# Antibody variants against a DUF1795 domain protein

The target, a DUF1795 domain-containing protein from Burkholderiales, whose residues carry no prefix: MELHVCEVNGTLFAVSAADMKDPAKVDAALHDLRDSALGKLRGEPVADTNAPAWPGMTPQPGAGRWTWTGPWPDGQRKQVLLRLAARGTWVVQAMVLGPEGENTASAWAPFEEALRFQP

The starting antibody Fv and first parent, numbered sequentially along its heavy (H:) and light (L:) chains: VH: EVQLLESGGGLVRPGGSLRLSCAASEFTFGFYDMVWVRQAPGKGLEWVSAIDYLGVETYYADSVKSRFTISRDNSKNTLYLQMNSLRAEDTAVYYCARLLFNYDFSIALWGRGTLVTVSS VL: QSVLTQPPSVSAAPGQKVAVSCSGSSSNIGGYDVSWYQQLPGTAPKLLIYDNNKRASGIPDRFSGSKSGTSATLGITGLQTGDEADYYCGTWDVSLIIGVFGGGTRLTVL

Co-folded model of the target and the binder:
């Protein structure tokens, strides 16, 4: 399990990866992670059906990109941008979490692009 | 079989410290928010602390705030509770628990608990 | 005491039905989904109901939940002696910024 987390001006950036070891477990793990990360956030997550594929990632039914905006456990309104993907037997998550608004939303594209340039 | 196993409980004097550990298995630990819940002998359940799956957001009951620290090591599939400045009222069985959904408040999976006794 | 109020005990005969109430406020039950837990004597709690009215995996349909305003109710029909346990409601409290439980209700099956 690899996890990298950075916080800048109240916005959280997170990347995690876990090796399922078994290709048969990958899609189930993607569904589990999506459900655990998004399933009970107040309000419904909005799937981004036009999200481009991450280069080098394995297509999986459980992969995708979602956004969510709503009240956080402390009562503040926050925005989550989440991407799930697979590469071989690895499940990868990228997430931006921050205050609701343009600053959090605009942080996603540079963050996602930077991940594409890393091995 | 056992998916959450607590350890580190025992007898301690008031003012002392203990560190509880919880070993997770048979699920992907790094995907789930985790909670410590306690139960004093003959009493009800009390949320003690929670930590999100990223290890960033932490929550504490007012009764333990500043004395207890929740943490996790996702590479070791382990949840921790550092308990300092212990008081008699901290005497309880401490349960490691996993939420059903992250940032939700339903507790799906419970450990067996470990007993902490704070007594002079 | 407990942030959420439950009756200390309820009782009924085998085959009958019982309801366990849970009363809170706008900072908890009024704004957040309720879950219910069963604790058999000498064991850890077990999730029965989540999202106010959804049964956890493996929970028979004679267990049901509901929520109205700042109150929630656990219903148990077809009571069995194995249902004798302590029952807790739980939810989040936005003012305390932590989860909260009721004080527990002991069910006795006579």
């Amino acid at each position: 399990m690899e996890l990298h987390v950075c916080e800048v001006n109240g916005t959280l950036f997170a990347v995690s990866a876990a090796d399922m070891k078994d290709p048969a477990k990958v899609d189930a793990a993607l569904h589990d992670l999506r459900d655990s990360a998004l399933g009970k956030l107040r309000g419904e997550p909005v799937a981004d059906t036009n999200a481009p594929a991450w280069p080098g990632m394995t297509p999986q039914p459980g992969a995708g990109r979602w956004t969510w905006t709503g009240p956080w456990p402390d009562g503040q309104r926050k925005q989550v941008l989440l991407r799930l993907a697979a590469r071989g037997t690895w499940v990868v998550q990228a997430m931006v979490l921050g205050p609701e608004g343009e600053n959090t939303a605009s942080a996603w594209a540079p963050f996602e692009e930077a991940l594409r340039f890393q091995p | 079989e056992v998916q959450l196993l607590e350890s580190g409980g025992g007898l301690v004097r008031p003012g002392g410290s203990l560190r509880l550990s919880c070993a997770a298995s048979e699920f992907t630990f790094g995907f789930y928010d985790m909670v410590w819940v306690r139960q004093a002998p003959g009493k009800g359940l009390e949320w003690v602390s929670a930590i999100d799956y990223l290890g960033v957001e932490t929550y504490y009951a007012d009764s333990v705030k500043s004395r207890f620290t929740i943490s996790r090591d996702n590479s070791k599939n382990t949840l921790y509770l550092q308990m300092n400045s212990l008081r008699a009222e901290d005497t309880a069985v401490y349960y490691c628990a996993r939420l059903l959904f992250n940032y939700d408040f339903s507790i799906a999976l419970w450990g067996r608990g470990t007993l902490v006794t704070v007594s002079s | 005491q407990s942030v959420l109020t439950q009756p200390p005990s309820v009782s009924a005969a085998p085959g009958q039905k019982v309801a366990v109430s849970c009363s809170g406020s706008s900072s908890n039950i009024g704004g957040y989904d309720v879950s219910w837990y069963q604790q058999l004597p000498g064991t850890a709690p077990k999730l029965l109901i989540y999202d106010n009215n959804k049964r956890a995996s493996g929970i028979p349909d004679r267990f049901s939940g509901s929520k109205s305003g700042t109150s929630a109710t656990l219903g148990i029909t077809g009571l069995q002696t194995g249902d004798e346990a302590d029952y807790y409601c739980g939810t989040w409290d936005v003012s305390l910024i932590i989860g909260v439980f009721g004080g527990g209700t002991r069910l006795t099956v006579l």

All structures and binding effects here are computed estimates that experiments would have to confirm.

## Variant 1

Q: Is H:Glu57 to Asp predicted to improve on the parent?

A: No, it's on par, and the parent stays. In CDR-H2, glutamate forms a salt bridge with Lys78. The shorter aspartate instead rests against Trp72 and hydrogen-bonds to it. Elsewhere, H:Asp33 gains a salt bridge with Lys40, H:Tyr53 reaches Leu33 and H:Phe101 reaches Asp32, while H:Asn102 lets go of Ser36. These gains and losses may cancel.

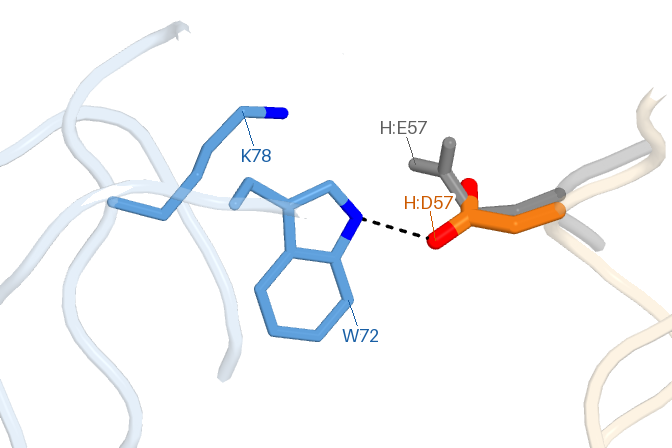
H:Glu57 to Asp near Trp72 and Lys78, with the old side chain gray, the new one orange and target residues blue. In every panel, a dashed line is a polar contact in that particular model; the discussion ignores those that don't recur across predictions.

## Variant 2

Q: How would predicted binding shift with L:Asp51 to Thr?

A: It would likely weaken, so the parent is kept. This CDR-L2 aspartate forms a salt bridge with Lys40, in a target loop. Threonine still touches the lysine but has no charge to pair with it, which plausibly explains the drop. L:Ile97 also loses contact with Asp74.

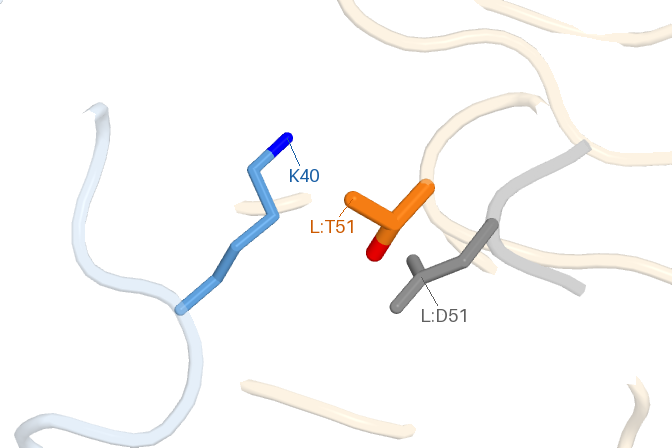
L:Asp51 to Thr beside Lys40.

## Variant 3

Q: Is H:Tyr59 to Ser predicted to be beneficial, detrimental or neutral?

A: Detrimental, and it is not kept. The CDR-H2 tyrosine lies against Pro73, and aromatic faces generally suit proline rings. Serine keeps a hydroxyl but makes no lasting contact, probably because it is too short. The light chain also loses packing against Lys40, Arg42 and Asp74.

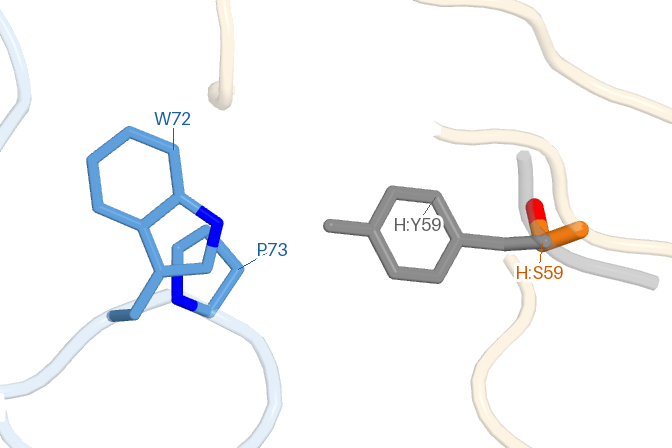
H:Tyr59 to Ser near Trp72 and Pro73.

## Variant 4

Q: What is the predicted effect of L:Trp92 to Tyr on binding?

A: Negative, so tryptophan stays. Both side chains at this CDR-L3 position touch Pro73 and hydrogen-bond to its backbone. The losses come elsewhere: H:Tyr59 no longer packs against Pro73, nor H:Tyr103 against Leu41, nor L:Tyr32 against Arg42. The larger indole may help hold the surrounding loops in place.

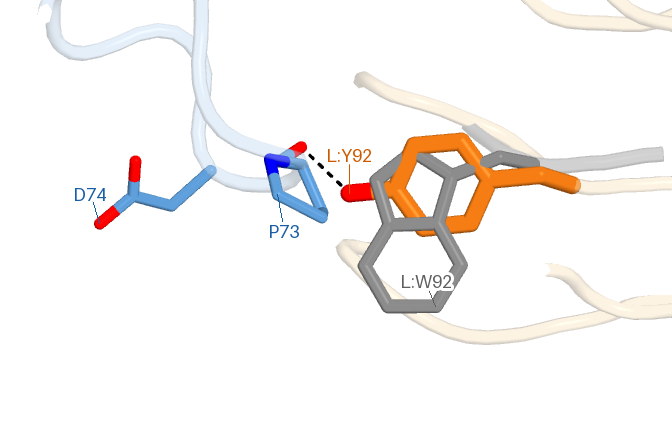
L:Trp92 to Tyr beside Pro73 and Asp74.

## Variant 5

Q: Is the H:Tyr53 to Ile variant expected to bind better than the parent?

A: No, it's a large step backward and is dropped. This CDR-H2 tyrosine contacts Gln93, on a target strand, and hydrogen-bonds to it. Isoleucine is shorter and has no polar tip, so it could not supply that bond. The variant's placement on the target is too uncertain to say what contacts it makes.

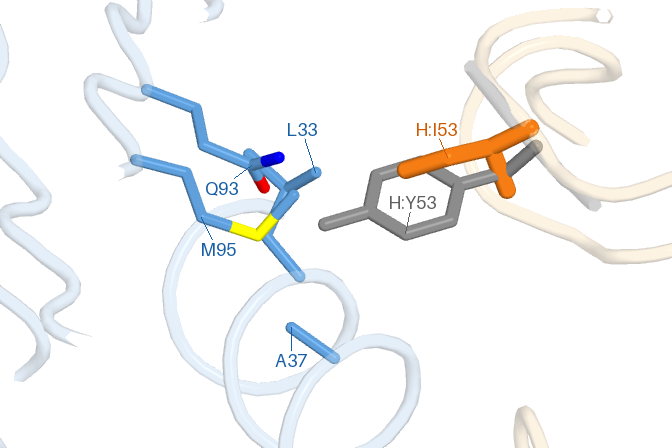
H:Tyr53 to Ile with Leu33, Ala37, Gln93 and Met95.

## Variant 6

Q: What would H:Tyr59 to Met do to predicted binding?

A: It would likely weaken it, and the parent stands. Methionine is longer and more hydrophobic than serine, yet it too fails to hold Pro73 as tyrosine does. L:Tyr32 again loses its packing against Arg42. A flexible chain appears to be a poor substitute for a flat ring here.

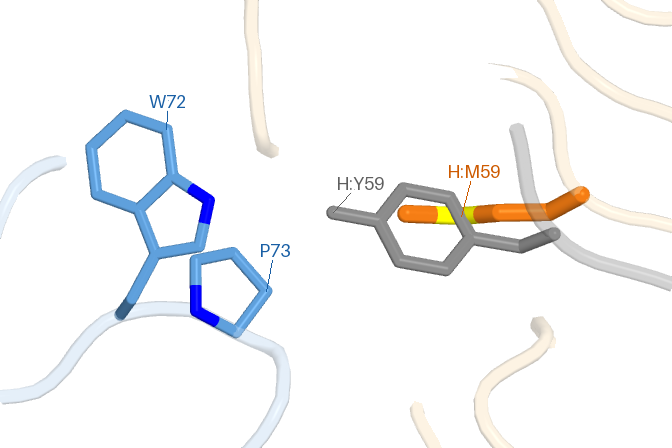
H:Tyr59 to Met near Trp72 and Pro73.

## Variant 7

Q: Which label fits the prediction for H:Asn102 to Lys: beneficial, detrimental or neutral?

A: Beneficial, and this variant becomes the parent. In CDR-H3, asparagine touches Ser36 on a target helix and hydrogen-bonds to its backbone through both side chain and main chain. Lysine gives this up and only grazes Lys40, so its own contacts do not explain the gain.

Elsewhere, H:Phe31 reaches Met20, H:Tyr53 reaches Ser36, and H:Leu54 trades Ala14 for Leu3, while L:Asp51 slips off Lys40. The benefit may come from the interface settling differently.

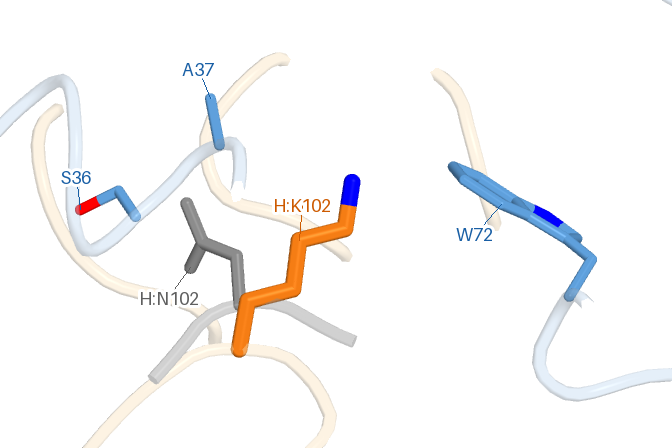
H:Asn102 to Lys with Ser36, Ala37 and Trp72.

## Variant 8

Q: What verdict describes the computed effect of H:Lys102 to Leu on binding?

A: Negative, so lysine is retained. Its faint contact with Lys40 gives way to no persistent contact at all, and H:Phe31 loses Met1. These small changes leave the cause unclear. A long, charged side chain may suit this spot better than either a hydrophobic one or the shorter asparagine.

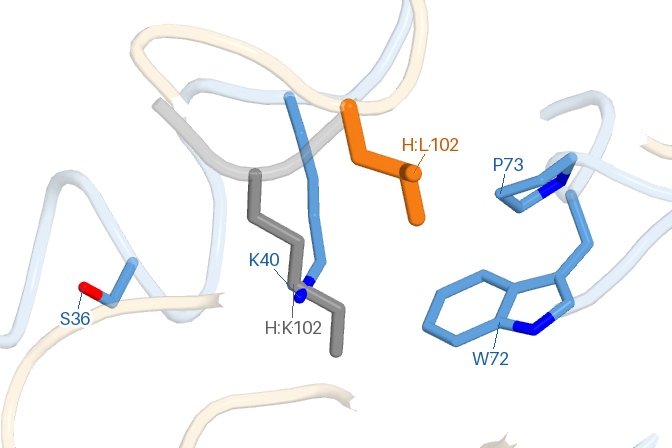
H:Lys102 to Leu with Ser36, Lys40, Trp72 and Pro73.

## Variant 9

Q: Does H:Tyr53 to Leu improve predicted binding over the parent?

A: No, it's a major step backward, and tyrosine stays. In this parent, tyrosine bridges helix and strand, contacting Leu33, Ser36 and Ala37 while touching and hydrogen-bonding to Gln93. Leucine merely brushes Leu33, Ser36 and Gln93, and a new contact between H:Asn74 and Met1 does not compensate. Like isoleucine, it probably lacks the reach and polar tip this site needs.

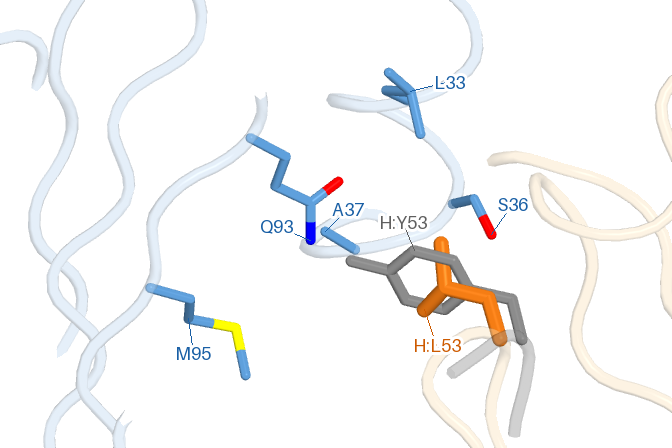
H:Tyr53 to Leu with Leu33, Ser36, Ala37, Gln93 and Met95.

## Variant 10

Q: How is binding expected to shift if the antibody takes on H:Tyr53 to Trp?

A: It would likely weaken sharply, so the parent is unchanged. Tryptophan lies against Ala14, Gln93 and Met95 on the strands, but loses tyrosine's helix contacts and its hydrogen bond to Gln93. H:Leu54 regains Ala14, while H:Glu57 loses Trp72. Aromatic bulk alone seems insufficient, as all three replacements lack tyrosine's shape and hydroxyl.

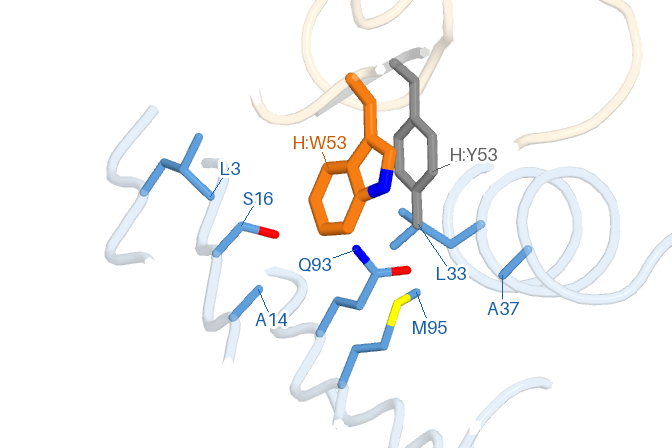
H:Tyr53 to Trp with Leu3, Ala14, Ser16, Leu33, Ala37, Gln93 and Met95.

## Variant 11

Q: Choose one label for the predicted effect of L:Val94 to His: beneficial, detrimental or neutral.

A: Neutral, and valine stays. Either side chain at this CDR-L3 position only skims Pro73, Asp74 and Gly75. The position probably sits at the rim of the interface, where a larger, more polar residue fits without adding anything.

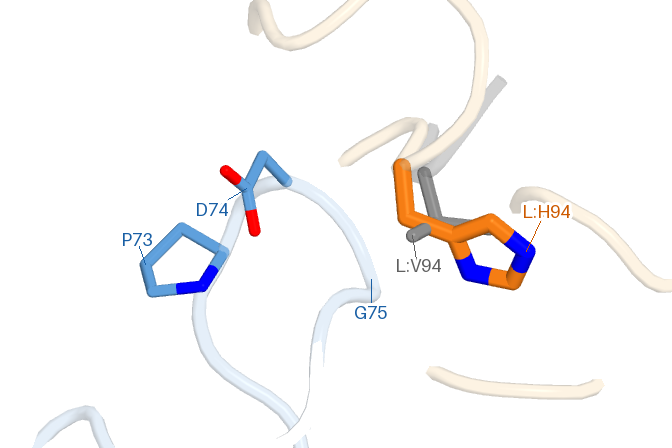
L:Val94 to His beside Pro73, Asp74 and Gly75.

## Variant 12

Q: How does H:Tyr59 to Ile affect predicted binding?

A: Negatively, and it is set aside. Tyrosine's contact with Pro73 disappears, isoleucine finds no stable partner, and H:Phe31 loses Met1. Small polar, flexible and branched replacements have now all lost the proline, which suggests that the ring is what matters.

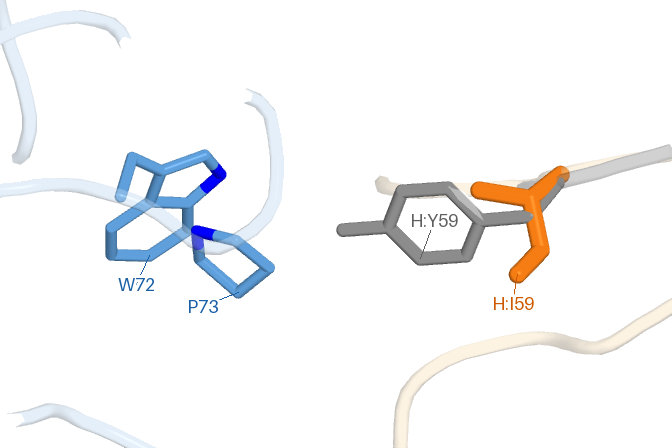
H:Tyr59 to Ile near Trp72 and Pro73.

## Variant 13

Q: Is L:Asp51 to Trp a predicted improvement over the parent?

A: No, it's about level, and aspartate stays. In the parent carrying H:Lys102, this aspartate no longer holds Lys40, and tryptophan does not engage the target either. That may be why removing the charge costs nothing here, whereas threonine broke an existing salt bridge in the starting design. A position's value can depend on the rest of the antibody.

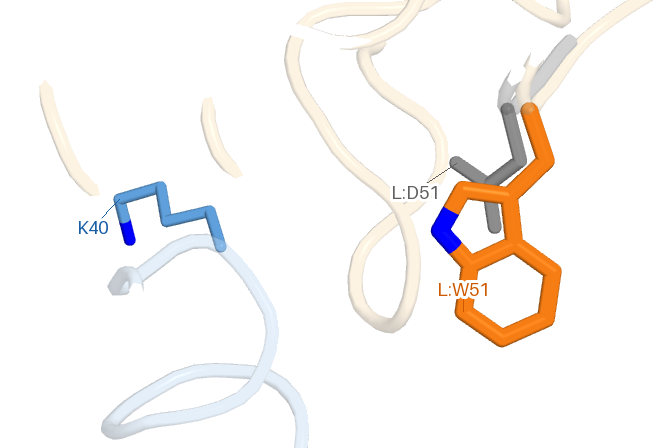
L:Asp51 to Trp with Lys40.

## Variant 14

Q: Which way would modelled binding move with L:Ile97 to Leu?

A: It would likely weaken, so isoleucine is kept. In CDR-L3, isoleucine rests against Asp74, whereas leucine loses that contact and only brushes Pro73. The two are the same size, so branching next to the backbone probably helps position the side chain against this loop.

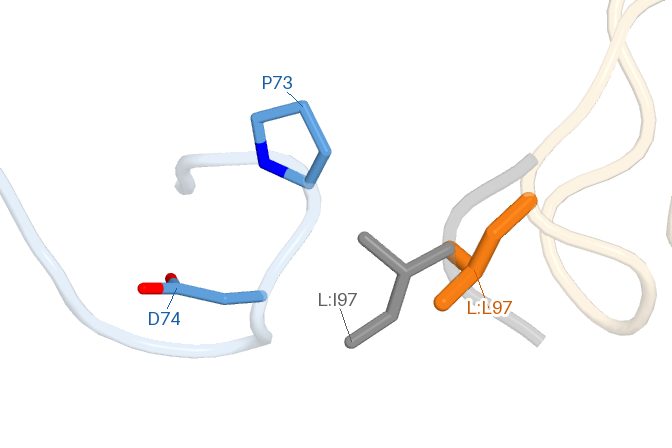
L:Ile97 to Leu beside Pro73 and Asp74.

## Variant 15

Q: Is the computed effect of H:Tyr103 to Ile beneficial, detrimental or neutral?

A: Neutral, so the parent carries on. This CDR-H3 tyrosine contacts Lys40 and Leu41. Isoleucine keeps both, adds Arg42 and forms a main-chain hydrogen bond with the backbone of Gly39. The ring appears dispensable here, though the extra contacts bring no predicted advantage.

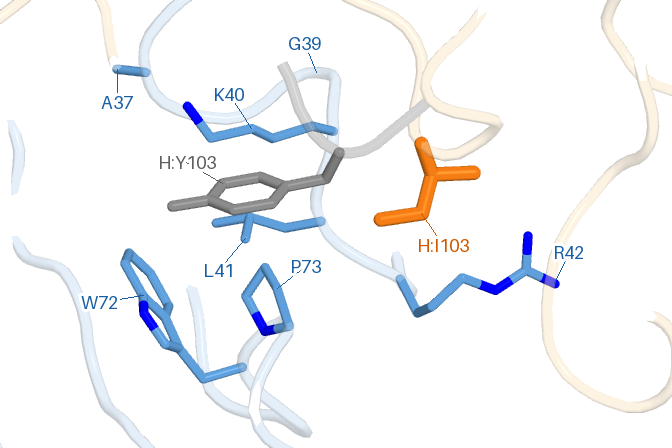
H:Tyr103 to Ile with Ala37, Gly39, Lys40, Leu41, Arg42, Trp72 and Pro73.

## Variant 16

Q: What's the expected effect of H:Asp104 to Ser on binding?

A: Neutral, and aspartate remains. In this parent the CDR-H3 aspartate only grazes Lys40, without a salt bridge, and serine is similarly loose against Gly39 and Lys40. A nearby opposite charge seems to count for little when the two do not pair.

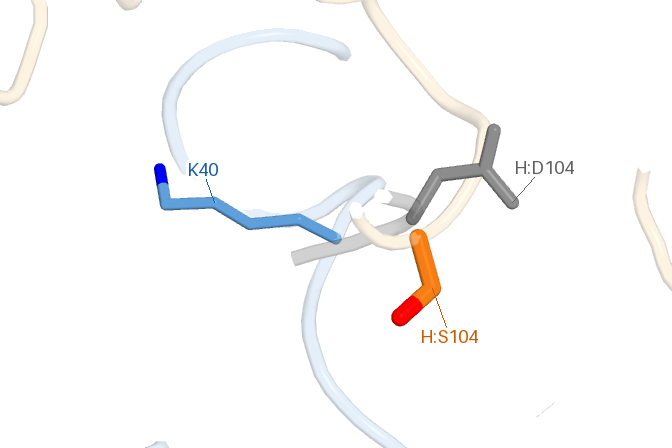
H:Asp104 to Ser beside Lys40.

## Variant 17

Q: Is the H:Phe101 to Leu variant predicted to bind better than the parent?

A: Yes, it's a large improvement, and it becomes the parent. In CDR-H3, phenylalanine contacts only Asp35, while leucine lies along Asp32, Asp35 and Ser36 on one face of the helix. Leucine cannot pair with those charges, so the gain probably comes from shape: a compact, branched side chain may nestle between helical turns better than a rigid ring.

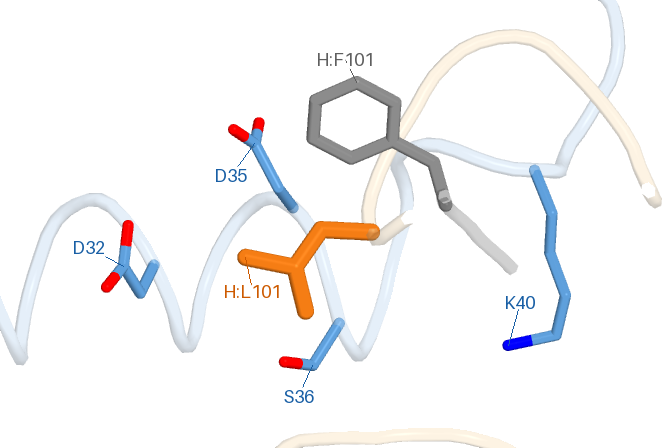
H:Phe101 to Leu with Asp32, Asp35, Ser36 and Lys40.

## The final design

The best design carries H:Asn102 to Lys and H:Phe101 to Leu. It is predicted to bind far better than the starting antibody, with a confidently modelled interface.

Its sequence: VH: EVQLLESGGGLVRPGGSLRLSCAASEFTFGFYDMVWVRQAPGKGLEWVSAIDYLGVETYYADSVKSRFTISRDNSKNTLYLQMNSLRAEDTAVYYCARLLLKYDFSIALWGRGTLVTVSS VL: QSVLTQPPSVSAAPGQKVAVSCSGSSSNIGGYDVSWYQQLPGTAPKLLIYDNNKRASGIPDRFSGSKSGTSATLGITGLQTGDEADYYCGTWDVSLIIGVFGGGTRLTVL

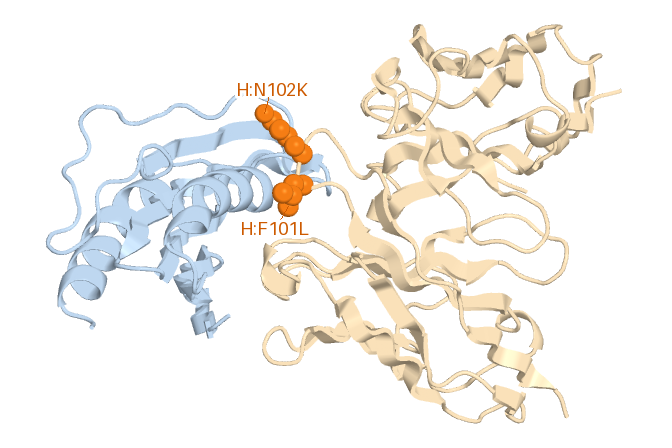
The whole final complex, with the target pale blue, the antibody pale orange and the side chains that differ from the start as orange spheres.

## What the target wants from a binder

Along the helix from Ala29 to Ala37, the predictions favor close-fitting side chains. H:Tyr53 is the most sensitive position tested, spanning Ser36, Ala37 and Gln93 and hydrogen-bonding to the glutamine. Leucine is strongly preferred to phenylalanine at H:101. Lysine is preferred to asparagine or leucine at H:102, where it finally touches Asp35 and Gly39.

Around Pro73 and Asp74, the predictions favor tyrosine at H:59, tryptophan at L:92 and isoleucine at L:97.

Other final contacts were not tested by mutation. H:Phe31 covers the helix, Met1 and Met20, while H:Leu54 and H:Val56 meet the hydrophobic strand residues Leu3, Val5 and Leu12. H:Phe105 touches Lys40 and Pro73, L:Tyr32 touches Arg42, and H:Asp33 forms a salt bridge with Lys40.

The mutations tried at H:57, H:103, H:104 and L:94 make little predicted difference, as does tryptophan at L:51 once that position is out of contact. The predictions argue against replacing H:Tyr53, removing the ring at H:59, breaking a salt bridge to Lys40, or assuming that a similar side chain will serve at L:92 or L:97.